The target was a DUF1801 domain-containing protein from an unclassified Ideonella.

Target sequence: MRAGTRSKALVGAWLDFQPPAQREVAQALRAAVREVEPELGEAIRWGQLVFLWGGSPLLAIAPHRGHVNLQVFNGHQLSAGLLPPDPSGRPGPRSLRCRLQQPVDTPHVRDIVRASVARARETGLGRPAAPAEGQATPGTGPAIDAGAADGPDDSA

Starting minibinder sequence: SEEERLLMPPGLSRDEMARKLRRNLRRELGIDEGDAAADADPEFEALVREVAEELYRSFMERQ

Here is the predicted structure of the unmutated complex.
């Protein structure tokens, strides 16, 4: 109970701090994500609204000065054509860039979210486990990197 | 540049964050703005403080 109330209030305040144009896009993106998978946890991290699958980030809404990105952390696993390719070709997140003061393409966003959740479910990351176990930090870190800096990288 | 991520505006105080969070928490809890007894609830004030600190910290994180 308190955790759900806390996260909703946190997200509401985060939205209230966004400039109006970014707020409108972020709200539309959030609504599309929640429509597809209402069970995703929500947190504010790195100044972004992060959607959690089993405690791990799956999607994020990242406001920028001139646009808002929907970041898809498993974006490299999705079908070609759903998201713009990464110019580097490396595995990792992909982003959908949403222009300000234009309607969000919500059917497209829903397709992305469905695909992202489906891949997370297939890879076995997908126990929607509420409590943070904390110890099984997925990372490239070697053995017991669980205590290092809270971040997976050594950047502070 | 338009590619820069938006961070919390410089100079935004914890007091301003707490004020916005109270409004949102009242809405989520169904508390009327004129309910003085609810406003004095120590559990509510603890929640406001905890969430304000979390929000402030999340904006100051760099990743």

All structures and binding outcomes here were computed predictions, with nothing measured at the bench.

Following a swap of binder glutamate 4 to isoleucine, the first mutant was predicted to bind less tightly. In the binder's N-terminal loop, Glu4 had formed a salt bridge and a backbone hydrogen bond with target Arg65. Isoleucine cannot pair with a charge, which may have mattered, but the mutant could not be placed reliably. The starting design remained the current lead.

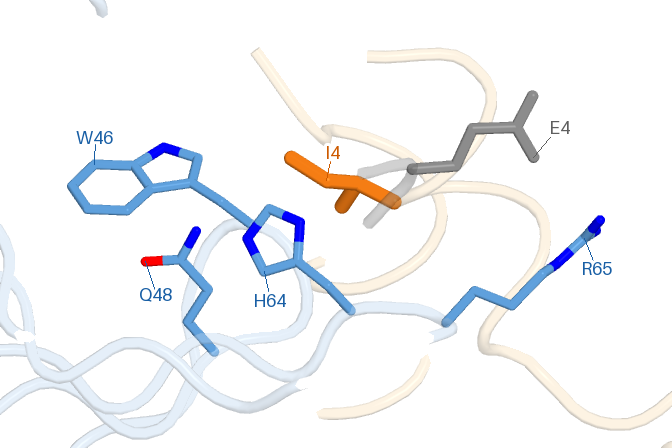
Glutamate 4 (gray) to isoleucine (orange), overlaid on the earlier pose, with target Trp46, Gln48, His64 and Arg65 (blue). Throughout, dashed lines are the polar contacts of just the one model drawn; the discussion ignores those that don't recur across predictions.

When asparagine 24 to histidine and valine 51 to phenylalanine were made together, the binder was predicted to bind about equally well. In its first helix, His24 kept the hydrogen bond to target Asp16 and added one to the Gly12 backbone. In its third, Phe51 reached target Met1 as well as Arg6 and Leu10. The pose shifted and the loop traded contacts, so gains and losses may have cancelled. Neither swap was kept.

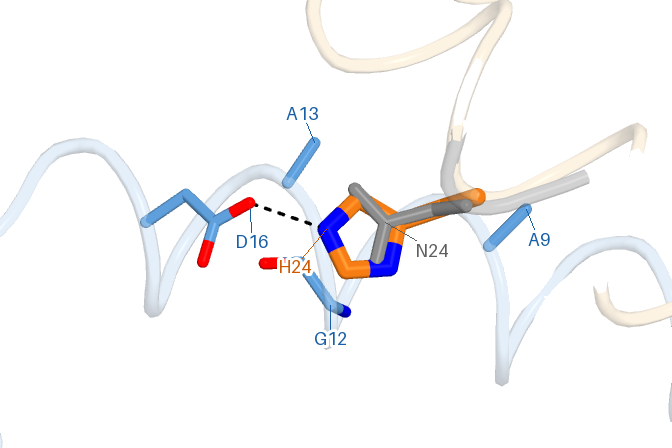
Asparagine 24 to histidine, with target Ala9, Gly12, Ala13 and Asp16.

With glycine 11 to aspartate and leucine 21 to methionine in place, the modelled binder appeared to outbind the current lead. Binder Leu21 had touched only target Ala13, whereas the longer, more flexible methionine spread across Ala9, Leu10 and Ala13. Binder Asp11 merely grazed target Phe17, where glycine had made no lasting contact. The N-terminal loop also rearranged, with Glu4 moving its backbone bond from target Arg65 to His64. Fuller packing by methionine was a plausible cause, though neither swap was tested alone. Both were carried forward.

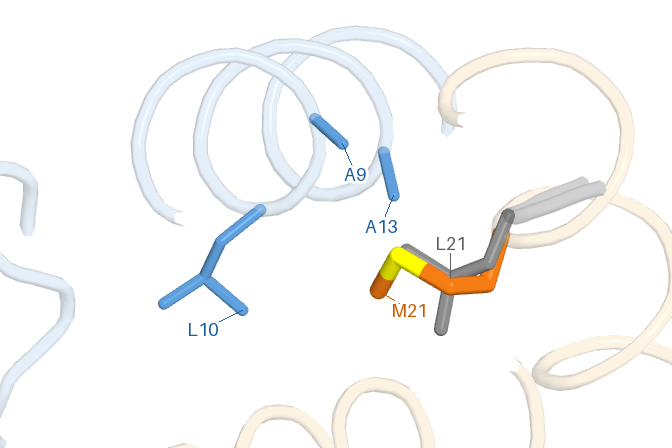
Leucine 21 to methionine, with target Ala9, Leu10 and Ala13.

The mutant combining arginine 5 to glutamate with methionine 21 to leucine seemed, in the prediction, to bind less strongly than the current lead. Binder Glu5 kept the backbone bond to target Arg65 and added one to His64, but Leu21 fell back to touching only target Ala13. This fitted a role for methionine's reach, although the charge reversal could also have contributed. Both swaps were dropped.

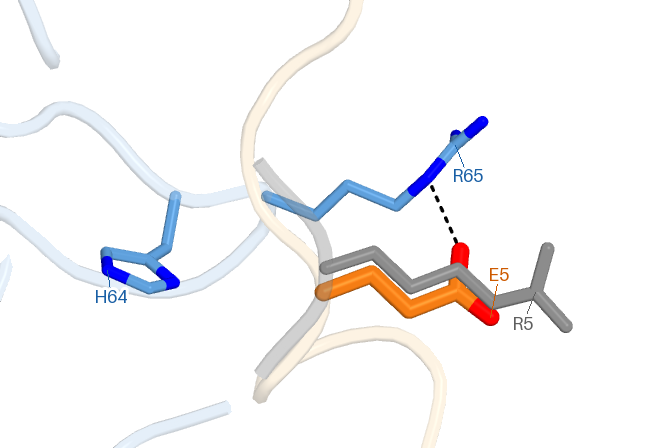
Arginine 5 to glutamate, with target His64 and Arg65.

Glutamate 2 to leucine together with leucine 55 to glutamine seemed to diminish predicted affinity greatly. Binder Glu2 had only brushed target Arg65, while Leu55, in the third helix, had nestled among target Leu10, Ala13, Trp14 and Phe17. Burying a polar amide in such a greasy patch is usually costly, making Gln55 the likelier culprit, but the pair gave no trustworthy pose to inspect.

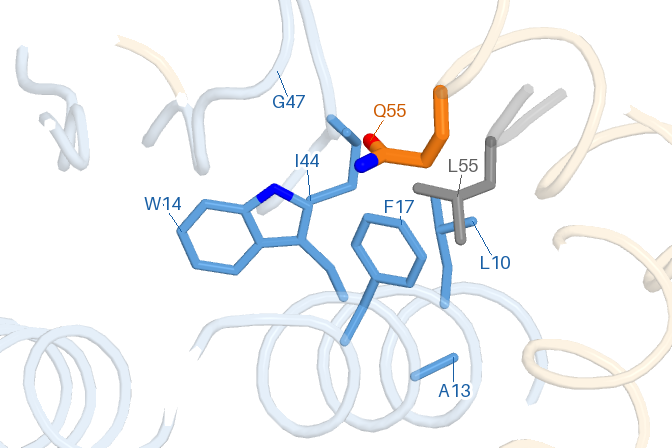
Leucine 55 to glutamine, with target Leu10, Ala13, Trp14, Phe17, Ile44 and Gly47.

Following leucine 55 to phenylalanine, the binder was expected to bind less tightly. The ring covered the same hydrophobic patch and reached target Ile44, but nearby binder Ser58 lost its hydrogen bonds to the backbone of target Arg45, Trp46 and Gly47. The extra bulk probably nudged the serine out of place, suggesting that size mattered here as well as hydrophobicity.

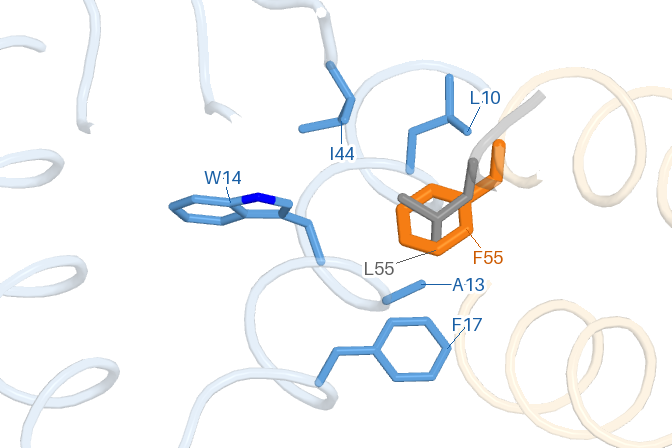
Leucine 55 to phenylalanine, with target Leu10, Ala13, Trp14, Phe17 and Ile44.

When serine 58 to glutamine and arginine 62 to asparagine were made, the binder was computed to bind worse. Its Ser58 had hydrogen-bonded along the target backbone from Ile44 to Gly47, whereas glutamine only leaned on Ile44. Binder position 62 exchanged a faint contact with target Trp46 for one with Gly47. The lost bonds seemed the likelier explanation.

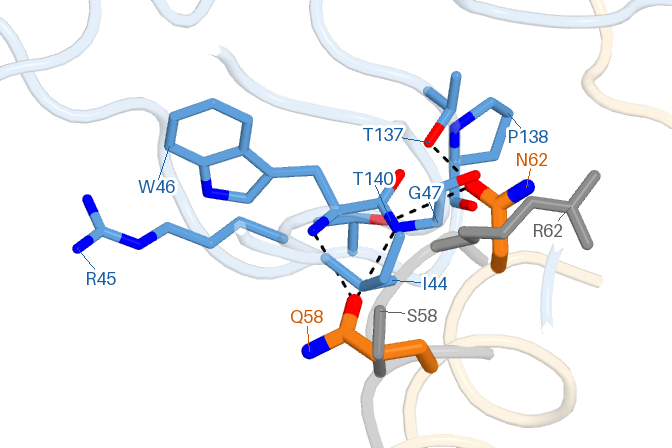
Serine 58 to glutamine and arginine 62 to asparagine, with target residues including Ile44, Arg45, Trp46 and Gly47.

With glutamate 4 to asparagine and serine 58 to glutamate in place, the modelled binder appeared to underperform the current lead. Its Glu4, by now salt-bridged to target Arg97, gave way to a neutral amide that hydrogen-bonded to that arginine and touched His67. Binder Glu58 lay against target Ile44 and Arg45 and kept the main-chain bond to Gly47, but lost the bonds made by serine's hydroxyl. Either loss could have been responsible.

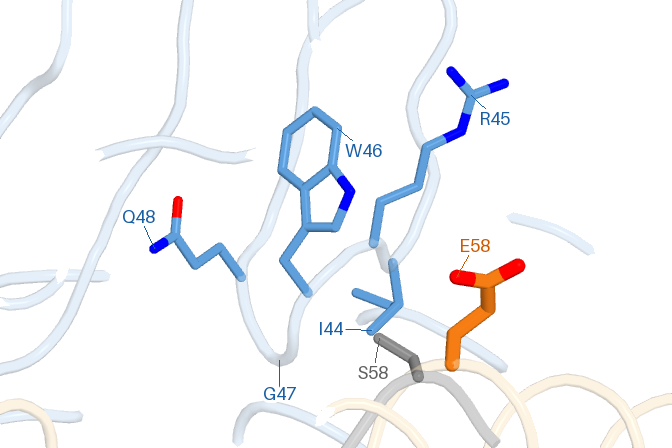
Serine 58 to glutamate, with target Ile44, Arg45, Trp46, Gly47 and Gln48.

The leucine 47 to tryptophan mutant was predicted to bind about as strongly as the current lead. This third-helix side chain moved from target Met1 to Thr5 and Arg6, while binder Glu50 lost its salt bridge to that arginine. The trade was apparently even, and leucine stayed.

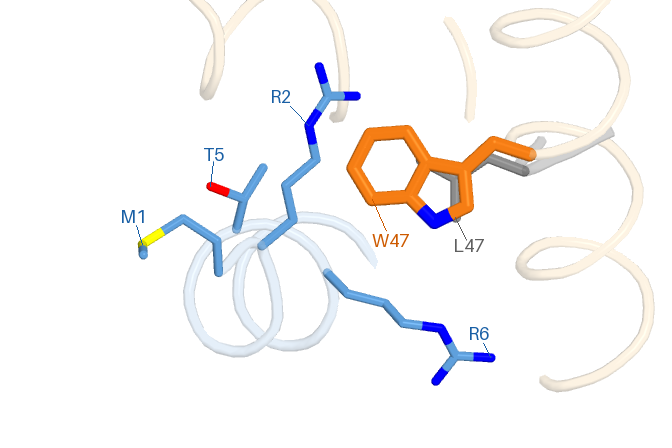
Leucine 47 to tryptophan, with target Met1, Arg2, Thr5 and Arg6.

Methionine 21 to isoleucine with asparagine 24 to histidine seemed to reduce computed affinity. The shorter, branched Ile21 touched target Phe17 instead of Ala9, Leu10 and Ala13, and His24 kept its bond to target Asp16 but left Ala9. Binder Glu28 and Leu29 also lost their hold, suggesting that the pair seated the first helix less well.

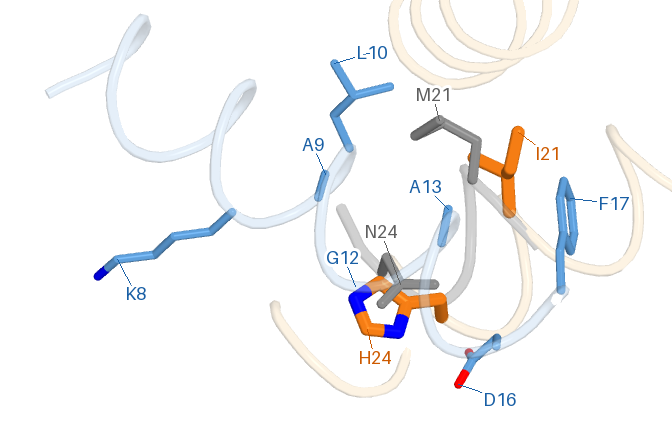
Methionine 21 to isoleucine and asparagine 24 to histidine, with target residues including Ala9, Leu10, Ala13, Asp16 and Phe17.

Following valine 51 to isoleucine, the binder was expected to bind about as tightly as the current lead. Both side chains rested against target Arg6 and Leu10, so the extra carbon found no new partner. Valine was retained.

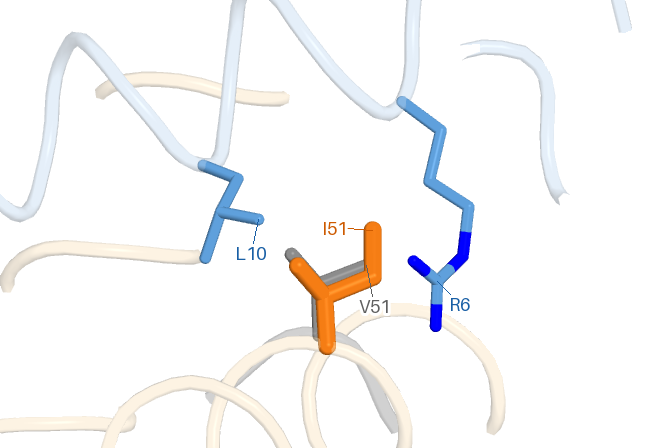
Valine 51 to isoleucine, with target Arg6 and Leu10.

When serine 13 was swapped to asparagine, the binder was predicted to bind about equally well. Neither residue at this loop position made lasting contact with the target, which probably explained the indifference. The swap was not adopted.

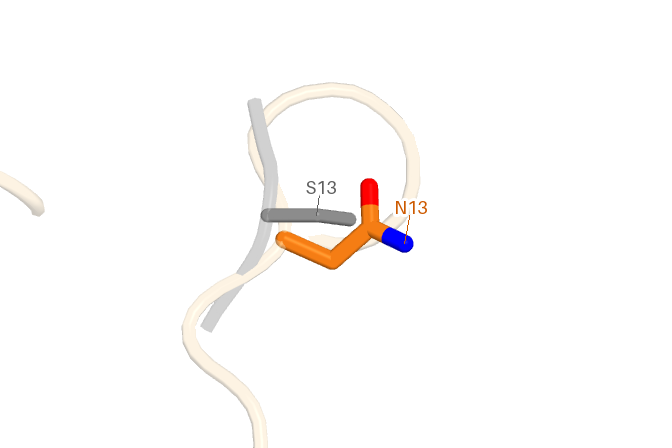
Serine 13 to asparagine, with no target residue near enough to draw.

With asparagine 24 to phenylalanine in place, the modelled binder fell far short of the current lead. The ring lay over target Gly12, Ala13 and Asp16 but could not supply asparagine's hydrogen bond to Asp16. Binder Met21 also lost target Leu10, and binder Glu28 lost target Ala9. Added bulk and lost polarity probably both hurt.

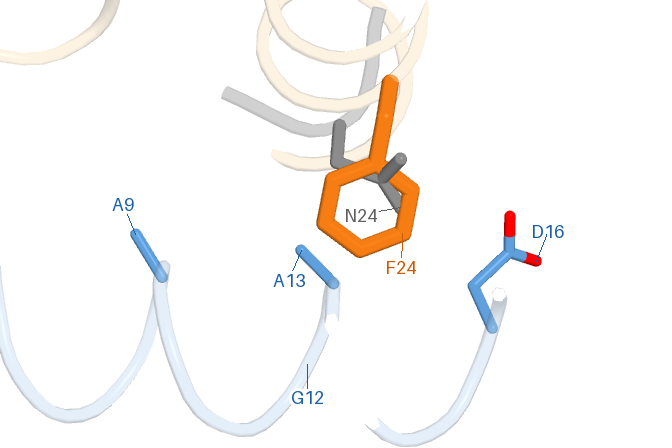
Asparagine 24 to phenylalanine, the old binder overlaid on the new pose, with target Ala9, Gly12, Ala13 and Asp16.

The glutamate 28 to asparagine mutant was predicted to bind far less strongly than the current lead. In the binder's first helix, Glu28 had lain against target Lys8 and Ala9. Asparagine is shorter and lacks a charge to complement lysine, but the mutant's placement was too uncertain to read, and the old contacts did not explain so large a drop.

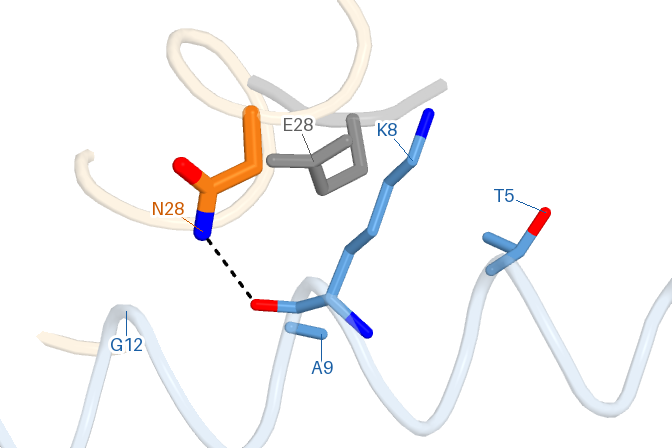
Glutamate 28 to asparagine, with target Thr5, Lys8, Ala9 and Gly12.

Asparagine 24 to valine seemed to diminish predicted affinity. Like phenylalanine, valine touched target Gly12, Ala13 and Asp16 without a hydrogen bond, and binder Met21 and Glu28 lost the same contacts. Binder Ser58 also lost its bond to target Arg45. Valine's smaller size may have explained the milder penalty.

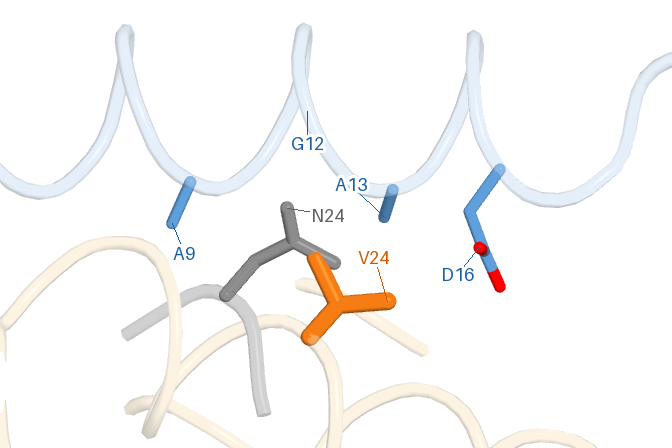
Asparagine 24 to valine, with target Ala9, Gly12, Ala13 and Asp16.

Following leucine 7 to phenylalanine, the binder was predicted to bind far more tightly. In the N-terminal loop, Leu7 had sat among target Pro19, Gln22, Pro63, His64 and Arg65, a site held by binder Leu6 in the starting design. Phenylalanine kept the backbone bond to target Pro63 and settled against Gln18, Pro19, Pro63 and His64. Aromatic rings stack well on proline and histidine, so the gain probably came from a better fit, since the footprint was no wider. This mutant became the current lead.

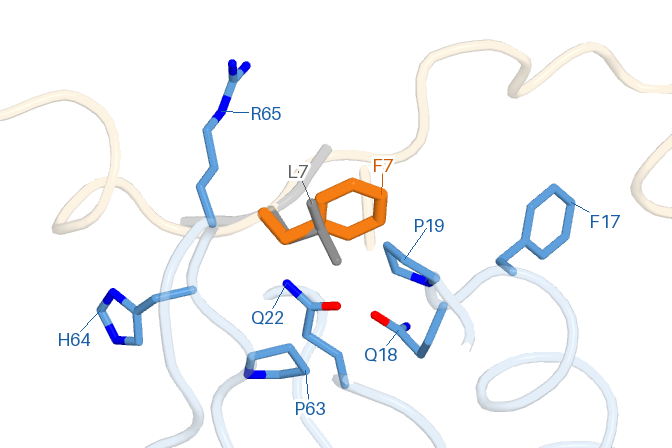
Leucine 7 to phenylalanine, with target residues including Gln18, Pro19, Gln22, Pro63 and His64.

When glutamate 4 was swapped to histidine, the binder was computed to bind worse. Its backbone still bonded to target His64, but the salt bridge to Arg97 disappeared. As with isoleucine and asparagine earlier, removing the negative charge beside the target's arginines was a plausible cause.

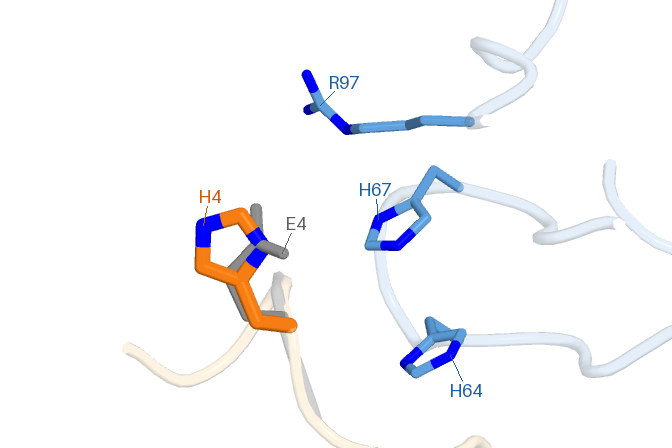
Glutamate 4 to histidine, with target His64, His67 and Arg97.

With asparagine 24 to histidine in place on its own, the modelled binder appeared to underperform the current lead. Histidine preserved the contacts with target Ala9, Gly12 and Ala13 and the bond to Asp16, and even added a bond to the Gly12 backbone. The contacts therefore did not explain the result, though the ring may have been a tight fit between the helices.

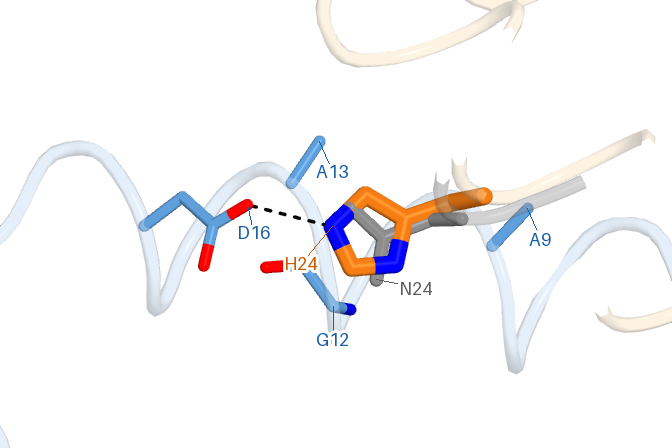
Asparagine 24 to histidine, with target Ala9, Gly12, Ala13 and Asp16.

The serine 58 to glutamine mutant was predicted to bind far less strongly than the current lead. Glutamine touched target Ile44 and Arg45 and kept the main-chain bond to Gly47, but the hydroxyl's bonds to the backbone of those residues vanished. Binder Arg5, Phe7 and Glu28 lost contacts too. Like glutamate, glutamine was probably too long to tuck against this stretch of the target, and serine stayed.

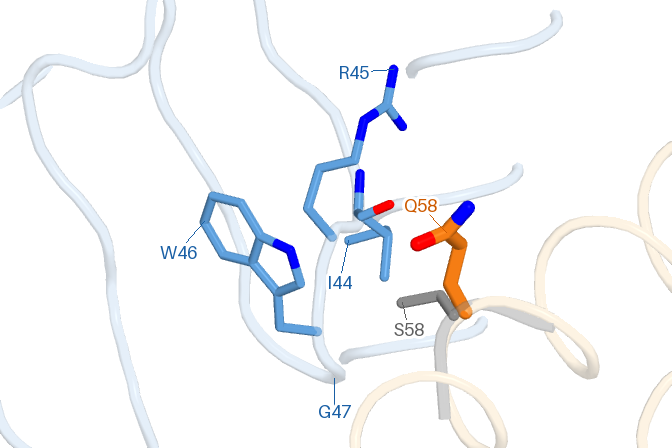
Serine 58 to glutamine, with target Ile44, Arg45, Trp46 and Gly47.

The best design overall carried glycine 11 to aspartate, leucine 21 to methionine and leucine 7 to phenylalanine. It was predicted to bind far better than the starting design, with a confidently modelled interface.

Final sequence: SEEERLFMPPDLSRDEMARKMRRNLRRELGIDEGDAAADADPEFEALVREVAEELYRSFMERQ

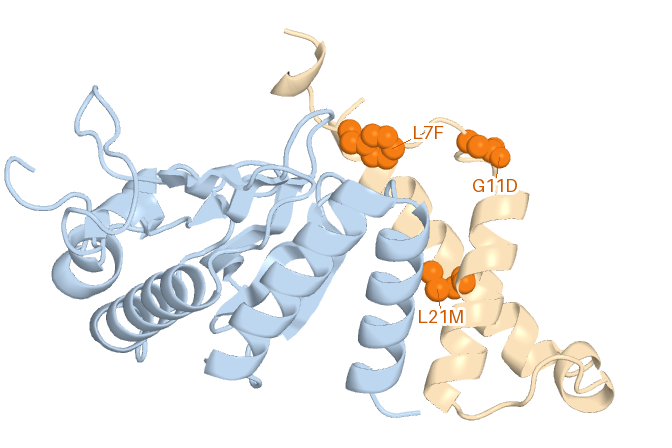
The final complex, with the target pale blue, the binder pale orange and side chains that differ from the start as orange spheres.

The predictions favored a binder that gripped with its N-terminal loop and its first and third helices. In the loop, they preferred phenylalanine at position 7, against target Pro19, Pro63 and His64, and an acid at 4, near target Arg97. In the first helix, they favored a small hydrogen-bonding asparagine at 24, facing target Asp16, and glutamate at 28, beside target Lys8. Flexible methionine at 21 also looked suitable, although that position was only changed in pairs. The third helix did best with a medium-sized hydrophobic leucine at 55 and a short serine hydroxyl at 58, bonding to the target backbone.

Binder positions 13, 47 and 51 tolerated the swaps tried without predicted benefit. The changes to avoid were neutral replacements at 4 or 28, bulky or nonpolar residues at 24, longer side chains at 58, and a larger or, probably, a polar residue at 55.